Student: The target is a cytochrome b5 heme-binding domain-containing protein from Chytridiomycetes.

Target sequence: MSFGNIKPGEGPDLPPGDKVFTAAELAQYNGESEGKPIYLAVKGVVYDVTKSAQMYGPTGGYKNFAGKDASMALGKSSTKIEDCVGDYSTLSAEQLDVLNKWEAFFKKKYNILGTVARS

Starting minibinder: DEEEDEDDEKELYMLFEMMFIEFMKGGKNGKDKAVFIKAARRAYRKVKSEKLRRKIILMVLKYLRR

In silico complex, binder last:
């Protein structure tokens, strides 16, 4: 029994993982390596977004987030690589609300694998 | 699968809306326009909600008219 009451293809189907990723480790899961899963981090939490490769994969419109902590970018409503940094301390209150909405969405949809190491 | 499809629609709409906010702030150039229109088409095809589809169209029109 691998999933309990969780339907296949819906939401998280594994308990949260506890691996600590360096930025370099996380970057290995950026969708550019055939056969590897795709990960991204939101507020330091690493999510498995492989099932959404159409969005975050190498041909997707949002591939810049793959393999990165997207926190500041999500809060700023930015798709730019230079905004994909975990330090979101400069966000305004309104931007933080946007980031928190994204965090809630990712927690609902994706398996958690661990966290990004603090720098 | 119906809940997963709804989440995919919502996610793609949220991503496109984010891109719209970003691109409305930026300069006007042909490369940015092509990226934006491609993203709009992808969102429009995936989103089944007529309300959200209408919002996508309005965002595209606003972008093109600025």
């Amino acid at each position: 029994m691998s999933f309990g009451n969780i339907k296949p293809g819906e939401g998280p189907d594994l308990p949260p993982g506890d691996k600590v990723f360096t930025a370099a480790e996380l970057a290995q899961y950026n969708g550019e390596s055939e056969g590897k899963p795709i990960y991204l981090a939101v507020k330091g939490v690493v999510y498995d977004v492989t099932k959404s490769a159409q969005m975050y994969g190498p041909t997707g419109g949002y591939k810049n987030f793959a393999g990165k902590d997207a926190s500041m970018a999500l809060g700023k409503s930015s798709t730019k690589i230079e905004d994909c940094v975990g330090d979101y301390s400069t966000l305004s209150a309104e931007q933080l609300d946007v980031l928190n909405k994204w965090e809630a969405f990712f927690k609902k949809k994706y398996n958690i694998l661990g966290t990004v190491a603090r720098s | 699968d119906e809940e997963e499809d709804e989440d995919d629609e919502k996610e793609l709409y949220m991503l496109f809306e984010m891109m719209f906010i970003e691109f409305m702030k930026g300069g006007k150039n042909g490369k940015d326009k092509a990226v934006f229109i491609k993203a709009a088409r992808r969102a429009y095809r995936k989103v089944k909600s007529e309300k959200l589809r209408r919002k996508i169209i309005l965002m595209v029109l606003k972008y093109l008219r600025r």

However plausible, all structures and binding effects here are computed predictions, not measurements.

The first mutant is D1->E/D7->I/K10->R. Binder D1 has no steady partner, D7 forms a salt bridge with target K108 and touches K109, and K10 lies against target F105, near K108. How does it fare?

Tutor: It ranks far lower, so the start remains the template, our best design so far. I7 meets target Q54 instead of the lysines, R10 only grazes F105, and binder M14 loses that ring. Removing an acid beside lysines may hurt, but the replacements aren't separated.

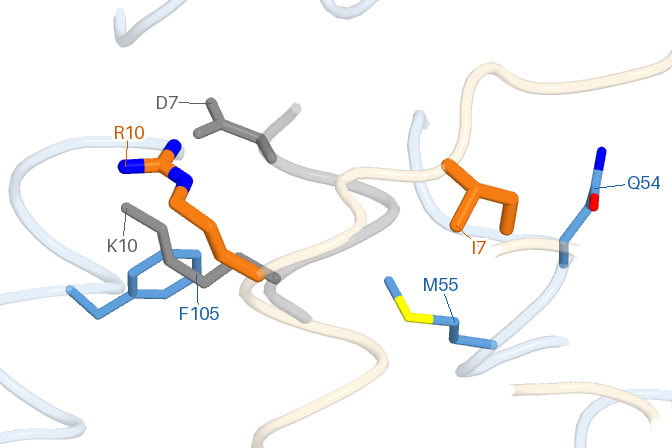
D7->I/K10->R near target Q54, M55 and F105, with the old binder laid onto the new pose, old side chains gray, new ones orange and target residues blue. Each close-up shows one of several predicted models, with close polar atoms joined by dashes; the text counts only contacts that most of the models share.

Student: What about M18->L? That methionine, in the binder's first helix, rests against target F65, L74 and S77.

Tutor: It is predicted to be advantageous and becomes the template. Leucine keeps those partners and adds target S78 and W102. Its branched, less flexible side chain probably fits this largely hydrophobic pocket more snugly.

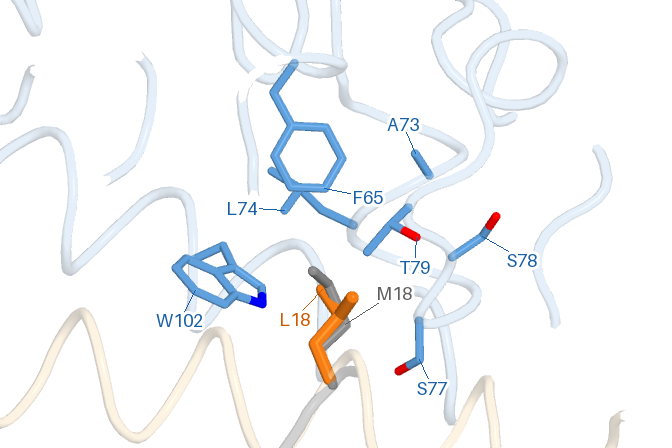
M18->L among target F65, L74, S77, S78 and W102.

Student: And D8->Y/E11->Y/L18->M? Besides restoring methionine, it replaces two acids paired with target K109. Binder E11 also touches target M55 and F105 and hydrogen-bonds to Y56 and Y110.

Tutor: This mutant ranks far lower. The binder sits differently, with Y8 grazing target K101, Y11 against V98, K101 and W102, and M18 against M55, Y62, W102 and F105. The acids plausibly help set the helix's position, though no single replacement can be blamed.

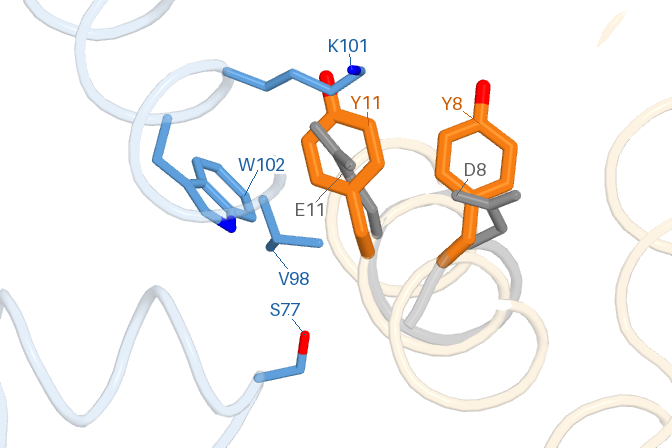
E11->Y/D8->Y near target V98, K101 and W102, with the old binder laid onto the new pose.

Student: Next is E2->L/L18->A/E22->I. Binder E2 has no steady contact, L18 fills its pocket, and E22 touches target S78 and hydrogen-bonds to T79's side chain and backbone.

Tutor: The prediction is severely damaging. No reliable placement emerges, so new contacts are unknown. Alanine would presumably leave the pocket underfilled, and isoleucine's side chain cannot hydrogen-bond.

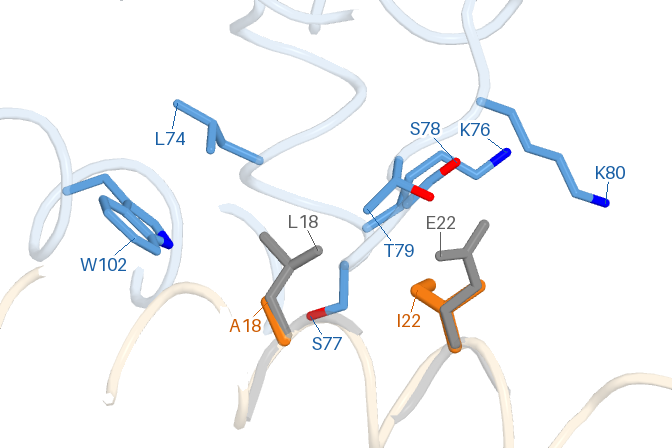
L18->A/E22->I laid onto the earlier pose, near target L74, S78, T79 and W102.

Student: What does E22->Q alone do at that S78 and T79 loop of the target?

Tutor: It ranks lower. Glutamine hydrogen-bonds to both residues, while binder K46 gains a bond to target Q54 and binder E4 loses target G9. The contacts don't readily explain the drop, although a charged carboxylate may be the better acceptor in this template.

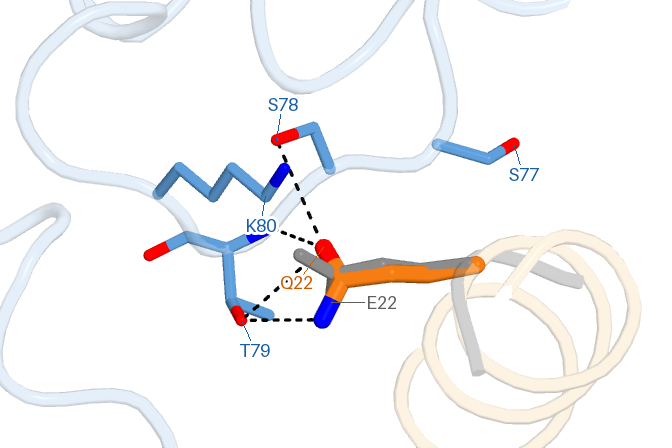
E22->Q beside target S77, S78, T79 and K80.

Student: How about K31->A, at a position in the binder's second helix without steady target contact?

Tutor: It is predicted to be tolerated, ranking about level, and the template stays. Alanine finds no partner either, which probably explains the indifference.

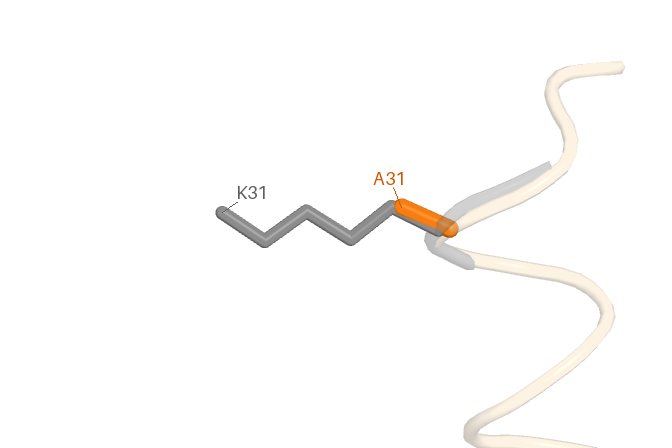
K31->A, with no target residue close enough to draw.

Student: Then comes E4->D/D8->E/F16->S. Binder E4 touches target G9, D8 pairs with K109, and F16 has a hydrogen bond to Y62 involving the backbone.

Tutor: It ranks far below the template, and the complex cannot be modelled with confidence. Both acids keep their charge but change their reach, and losing phenylalanine might unsettle the binder's helix. Either explanation is conjecture.

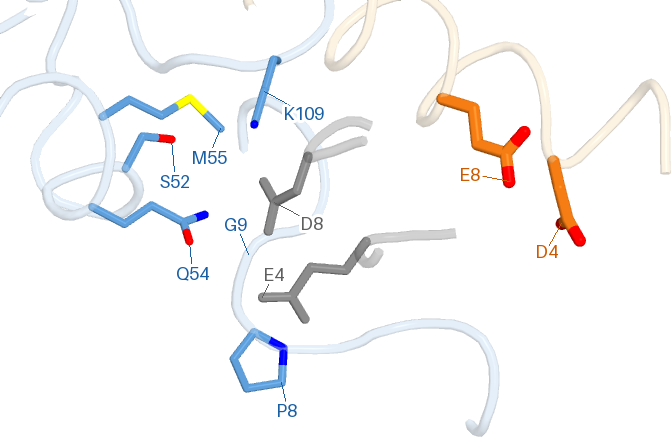
D8->E/E4->D laid onto the earlier pose, near target G9, Q54, M55 and K109.

Student: What happens with L15->V? Binder L15 nestles among target M55, Y56, Y62 and W102, with a backbone hydrogen bond to Y62.

Tutor: That replacement alone is predicted to be highly damaging, leaving no dependable pose. Valine is shorter and less comfortable in a helix, so this aromatic patch seems to need leucine's reach and shape as well as its hydrophobicity.

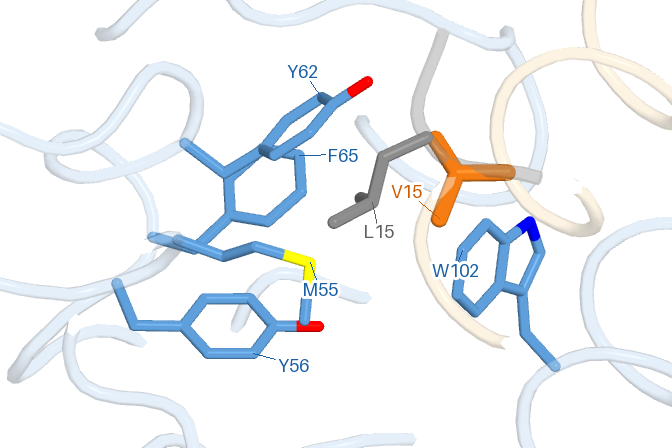
L15->V among target M55, Y56, Y62, F65 and W102.

Student: And L18->H, where leucine contacts target F65, L74, S77, S78 and W102?

Tutor: Histidine ranks much lower. It hydrogen-bonds to the target backbone at A73 and S78 but loses F65 and W102. Binder L12, L15 and F16 also lose contacts, though K25 gains a bond to target K76. New polar bonds apparently cannot make up for the lost nonpolar fit.

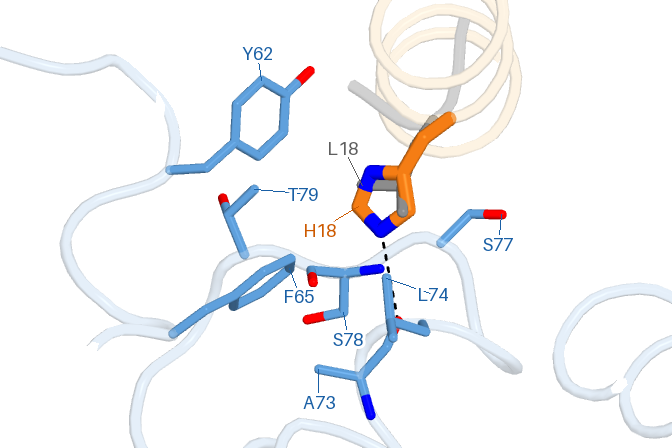
L18->H among target F65, A73, L74, S77 and S78.

Student: Consider D1->S/K10->L/A39->D. Binder D1 brushes target K7, K10 lies against F105, and A39, in the second helix, brushes Y62.

Tutor: The combination is predicted to be damaging. S1 has no steady partner, L10 keeps target F105, and D39 hydrogen-bonds to Y62. Binder D7 and K25 gain contacts, but L18 loses target S78 and R42 loses its bond to target T59. Those losses may outweigh the gains.

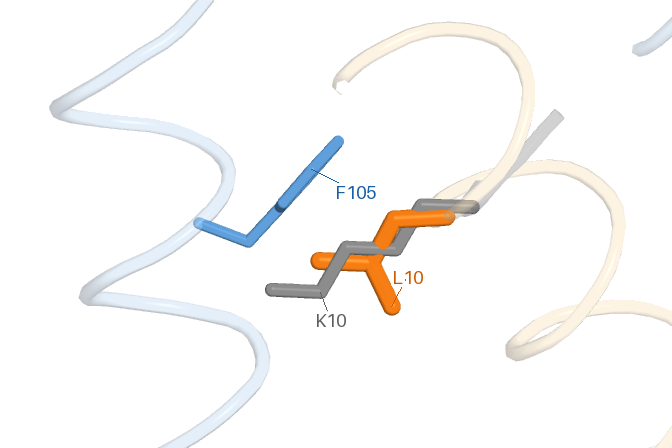
K10->L beside target F105.

Student: What of E3->D/D8->G/F16->Y? Binder E3 sits near the like-charged target E10, D8 pairs with K109, and F16 has its backbone bond with Y62.

Tutor: It ranks far lower, with no trustworthy placement. Glycine removes the salt-bridging acid and may loosen the helix. Every mutant so far that alters D8 fares badly, but always alongside other replacements.

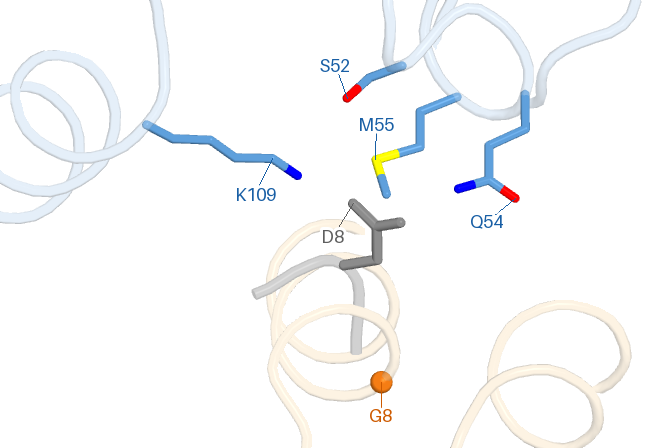
D8->G laid onto the earlier pose, near target S52, Q54, M55 and K109.

Student: And D1->Q by itself, at the binder tip that skims target K7?

Tutor: The ranking is essentially unchanged, so the template is kept. Q1 has no steady contact, while binder E3 now touches target E10 and E4 loses G9. The tip seems to contribute little.

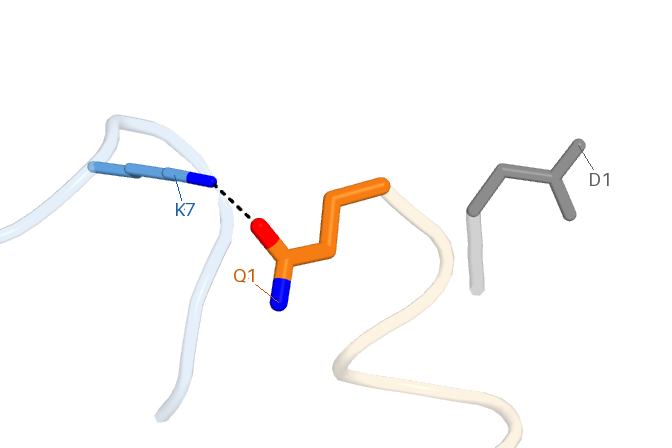
D1->Q near target K7, with the old binder laid onto the new pose.

Student: How does D7->N fare? In this template, the aspartate leans against target K109.

Tutor: It is predicted to be strongly damaging. Asparagine only skims target F105 and K109, and binder K10 loses F105. Since size hardly changes, the negative charge probably matters beside these target lysines, even without a direct salt bridge.

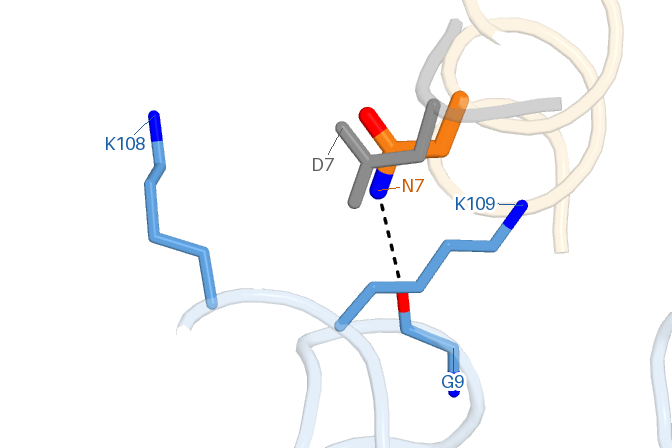
D7->N near target G9, K108 and K109.

Student: Next is E2->P/E4->M/K25->R. In the binder's opening loop, E2 lacks a steady partner and E4 touches target G9. On its first helix, K25 just reaches target K76.

Tutor: This one ranks higher and becomes the template. P2 stays free, M4 rests on target Q54, and R25 hydrogen-bonds to the backbone of K76 and S77. Binder L15 gains target F65 but loses its backbone bond to Y62. Arginine's guanidinium group suits neighboring carbonyls and may secure this end of the helix, though the credit belongs to the set.

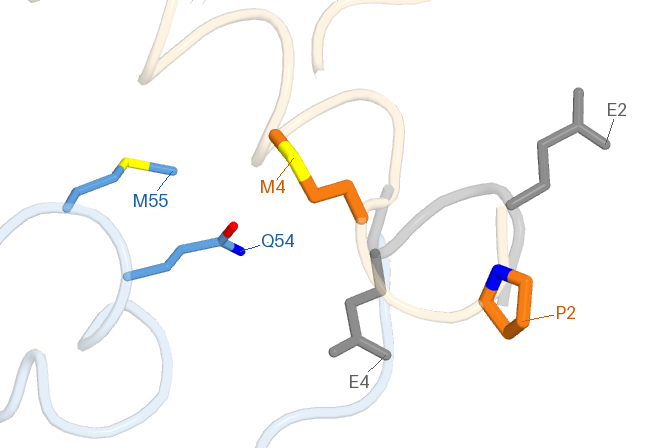
E4->M/E2->P near target Q54 and M55, with the old binder laid onto the new pose.

Student: From there, what about D7->N/F16->A/L18->M? Binder D7 touches target K109, F16 bonds with Y62, and L18 occupies the pocket lined by F65, L74 and W102.

Tutor: The mutant ranks far lower, and its pose shifts. N7 still touches target K109, but A16 has no steady contact, and M18 gains Y62 while losing L74, S78 and W102. Binder L15 and R25 lose contacts too. This fits the earlier preferences for aspartate and leucine, leaving alanine's share unclear.

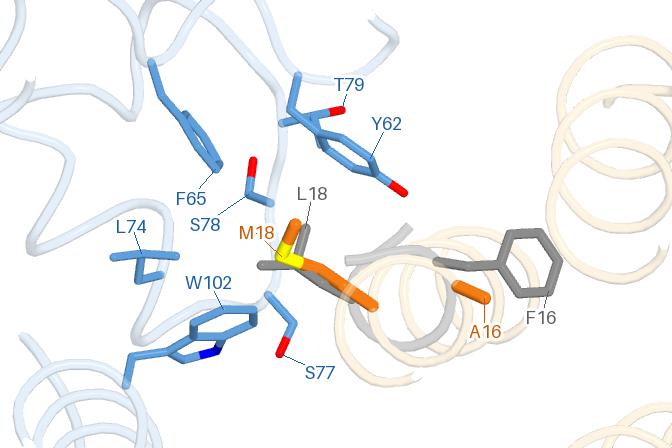
L18->M/F16->A near target Y62, F65, L74, S77 and W102.

Student: And E22->Q/K46->L/L58->R? Binder E22 holds the target's S78 and T79 loop, K46 hydrogen-bonds to target Q54, and L58, in the third helix, has no steady target contact.

Tutor: Together they are predicted to be tolerated, ranking about the same, and aren't carried forward. Q22 bonds to target S78 and T79, while L46 and R58 have no steady partners. Binder P2 gains target Q54, and R42 loses T59. The contacts don't reveal why glutamine's earlier cost is absent or offset here.

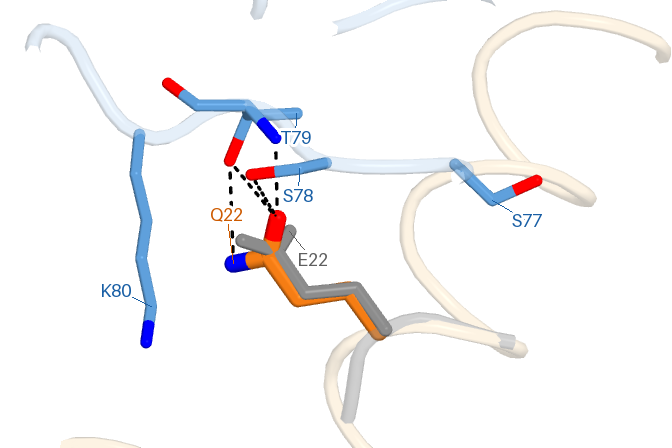
E22->Q beside target S77, S78, T79 and K80.

Student: Which design is best overall?

Tutor: The one carrying E2->P/E4->M/M18->L/K25->R. It ranks far higher than the start, and its interface is confidently predicted.

Final sequence: DPEMDEDDEKELYMLFELMFIEFMRGGKNGKDKAVFIKAARRAYRKVKSEKLRRKIILMVLKYLRR

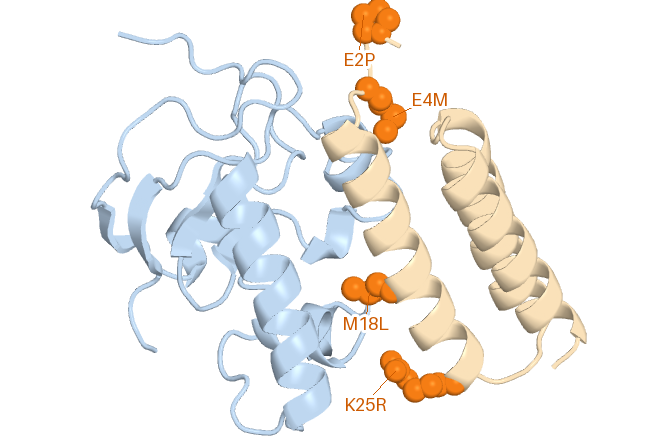
The whole final complex, with the target pale blue, the binder pale orange and side chains that differ from the start as orange spheres.

Student: So what does this target want from a binder?

Tutor: The predictions favor one main helix with a hydrophobic middle and polar anchors at both ends. Leucines at binder positions 15 and 18 fit the surface formed by target M55, Y56, Y62, F65, L74 and W102, and single replacements support both.

At one end, they favor acidic binder D7, D8 and E11 near target K109, with E11 also bonding to Y56 and Y110. Only D7 is tested alone. At the other, binder E22 bonds to target T79, with glutamine acceptable in one combination, and R25, favored as part of a set, reaches the target backbone at K76 and S77.

Binder positions 1 and 31 appear permissive. The predictions argue against valine at 15, histidine or methionine at 18, neutralizing D7, and giving up hydrophobic fit for extra hydrogen bonds.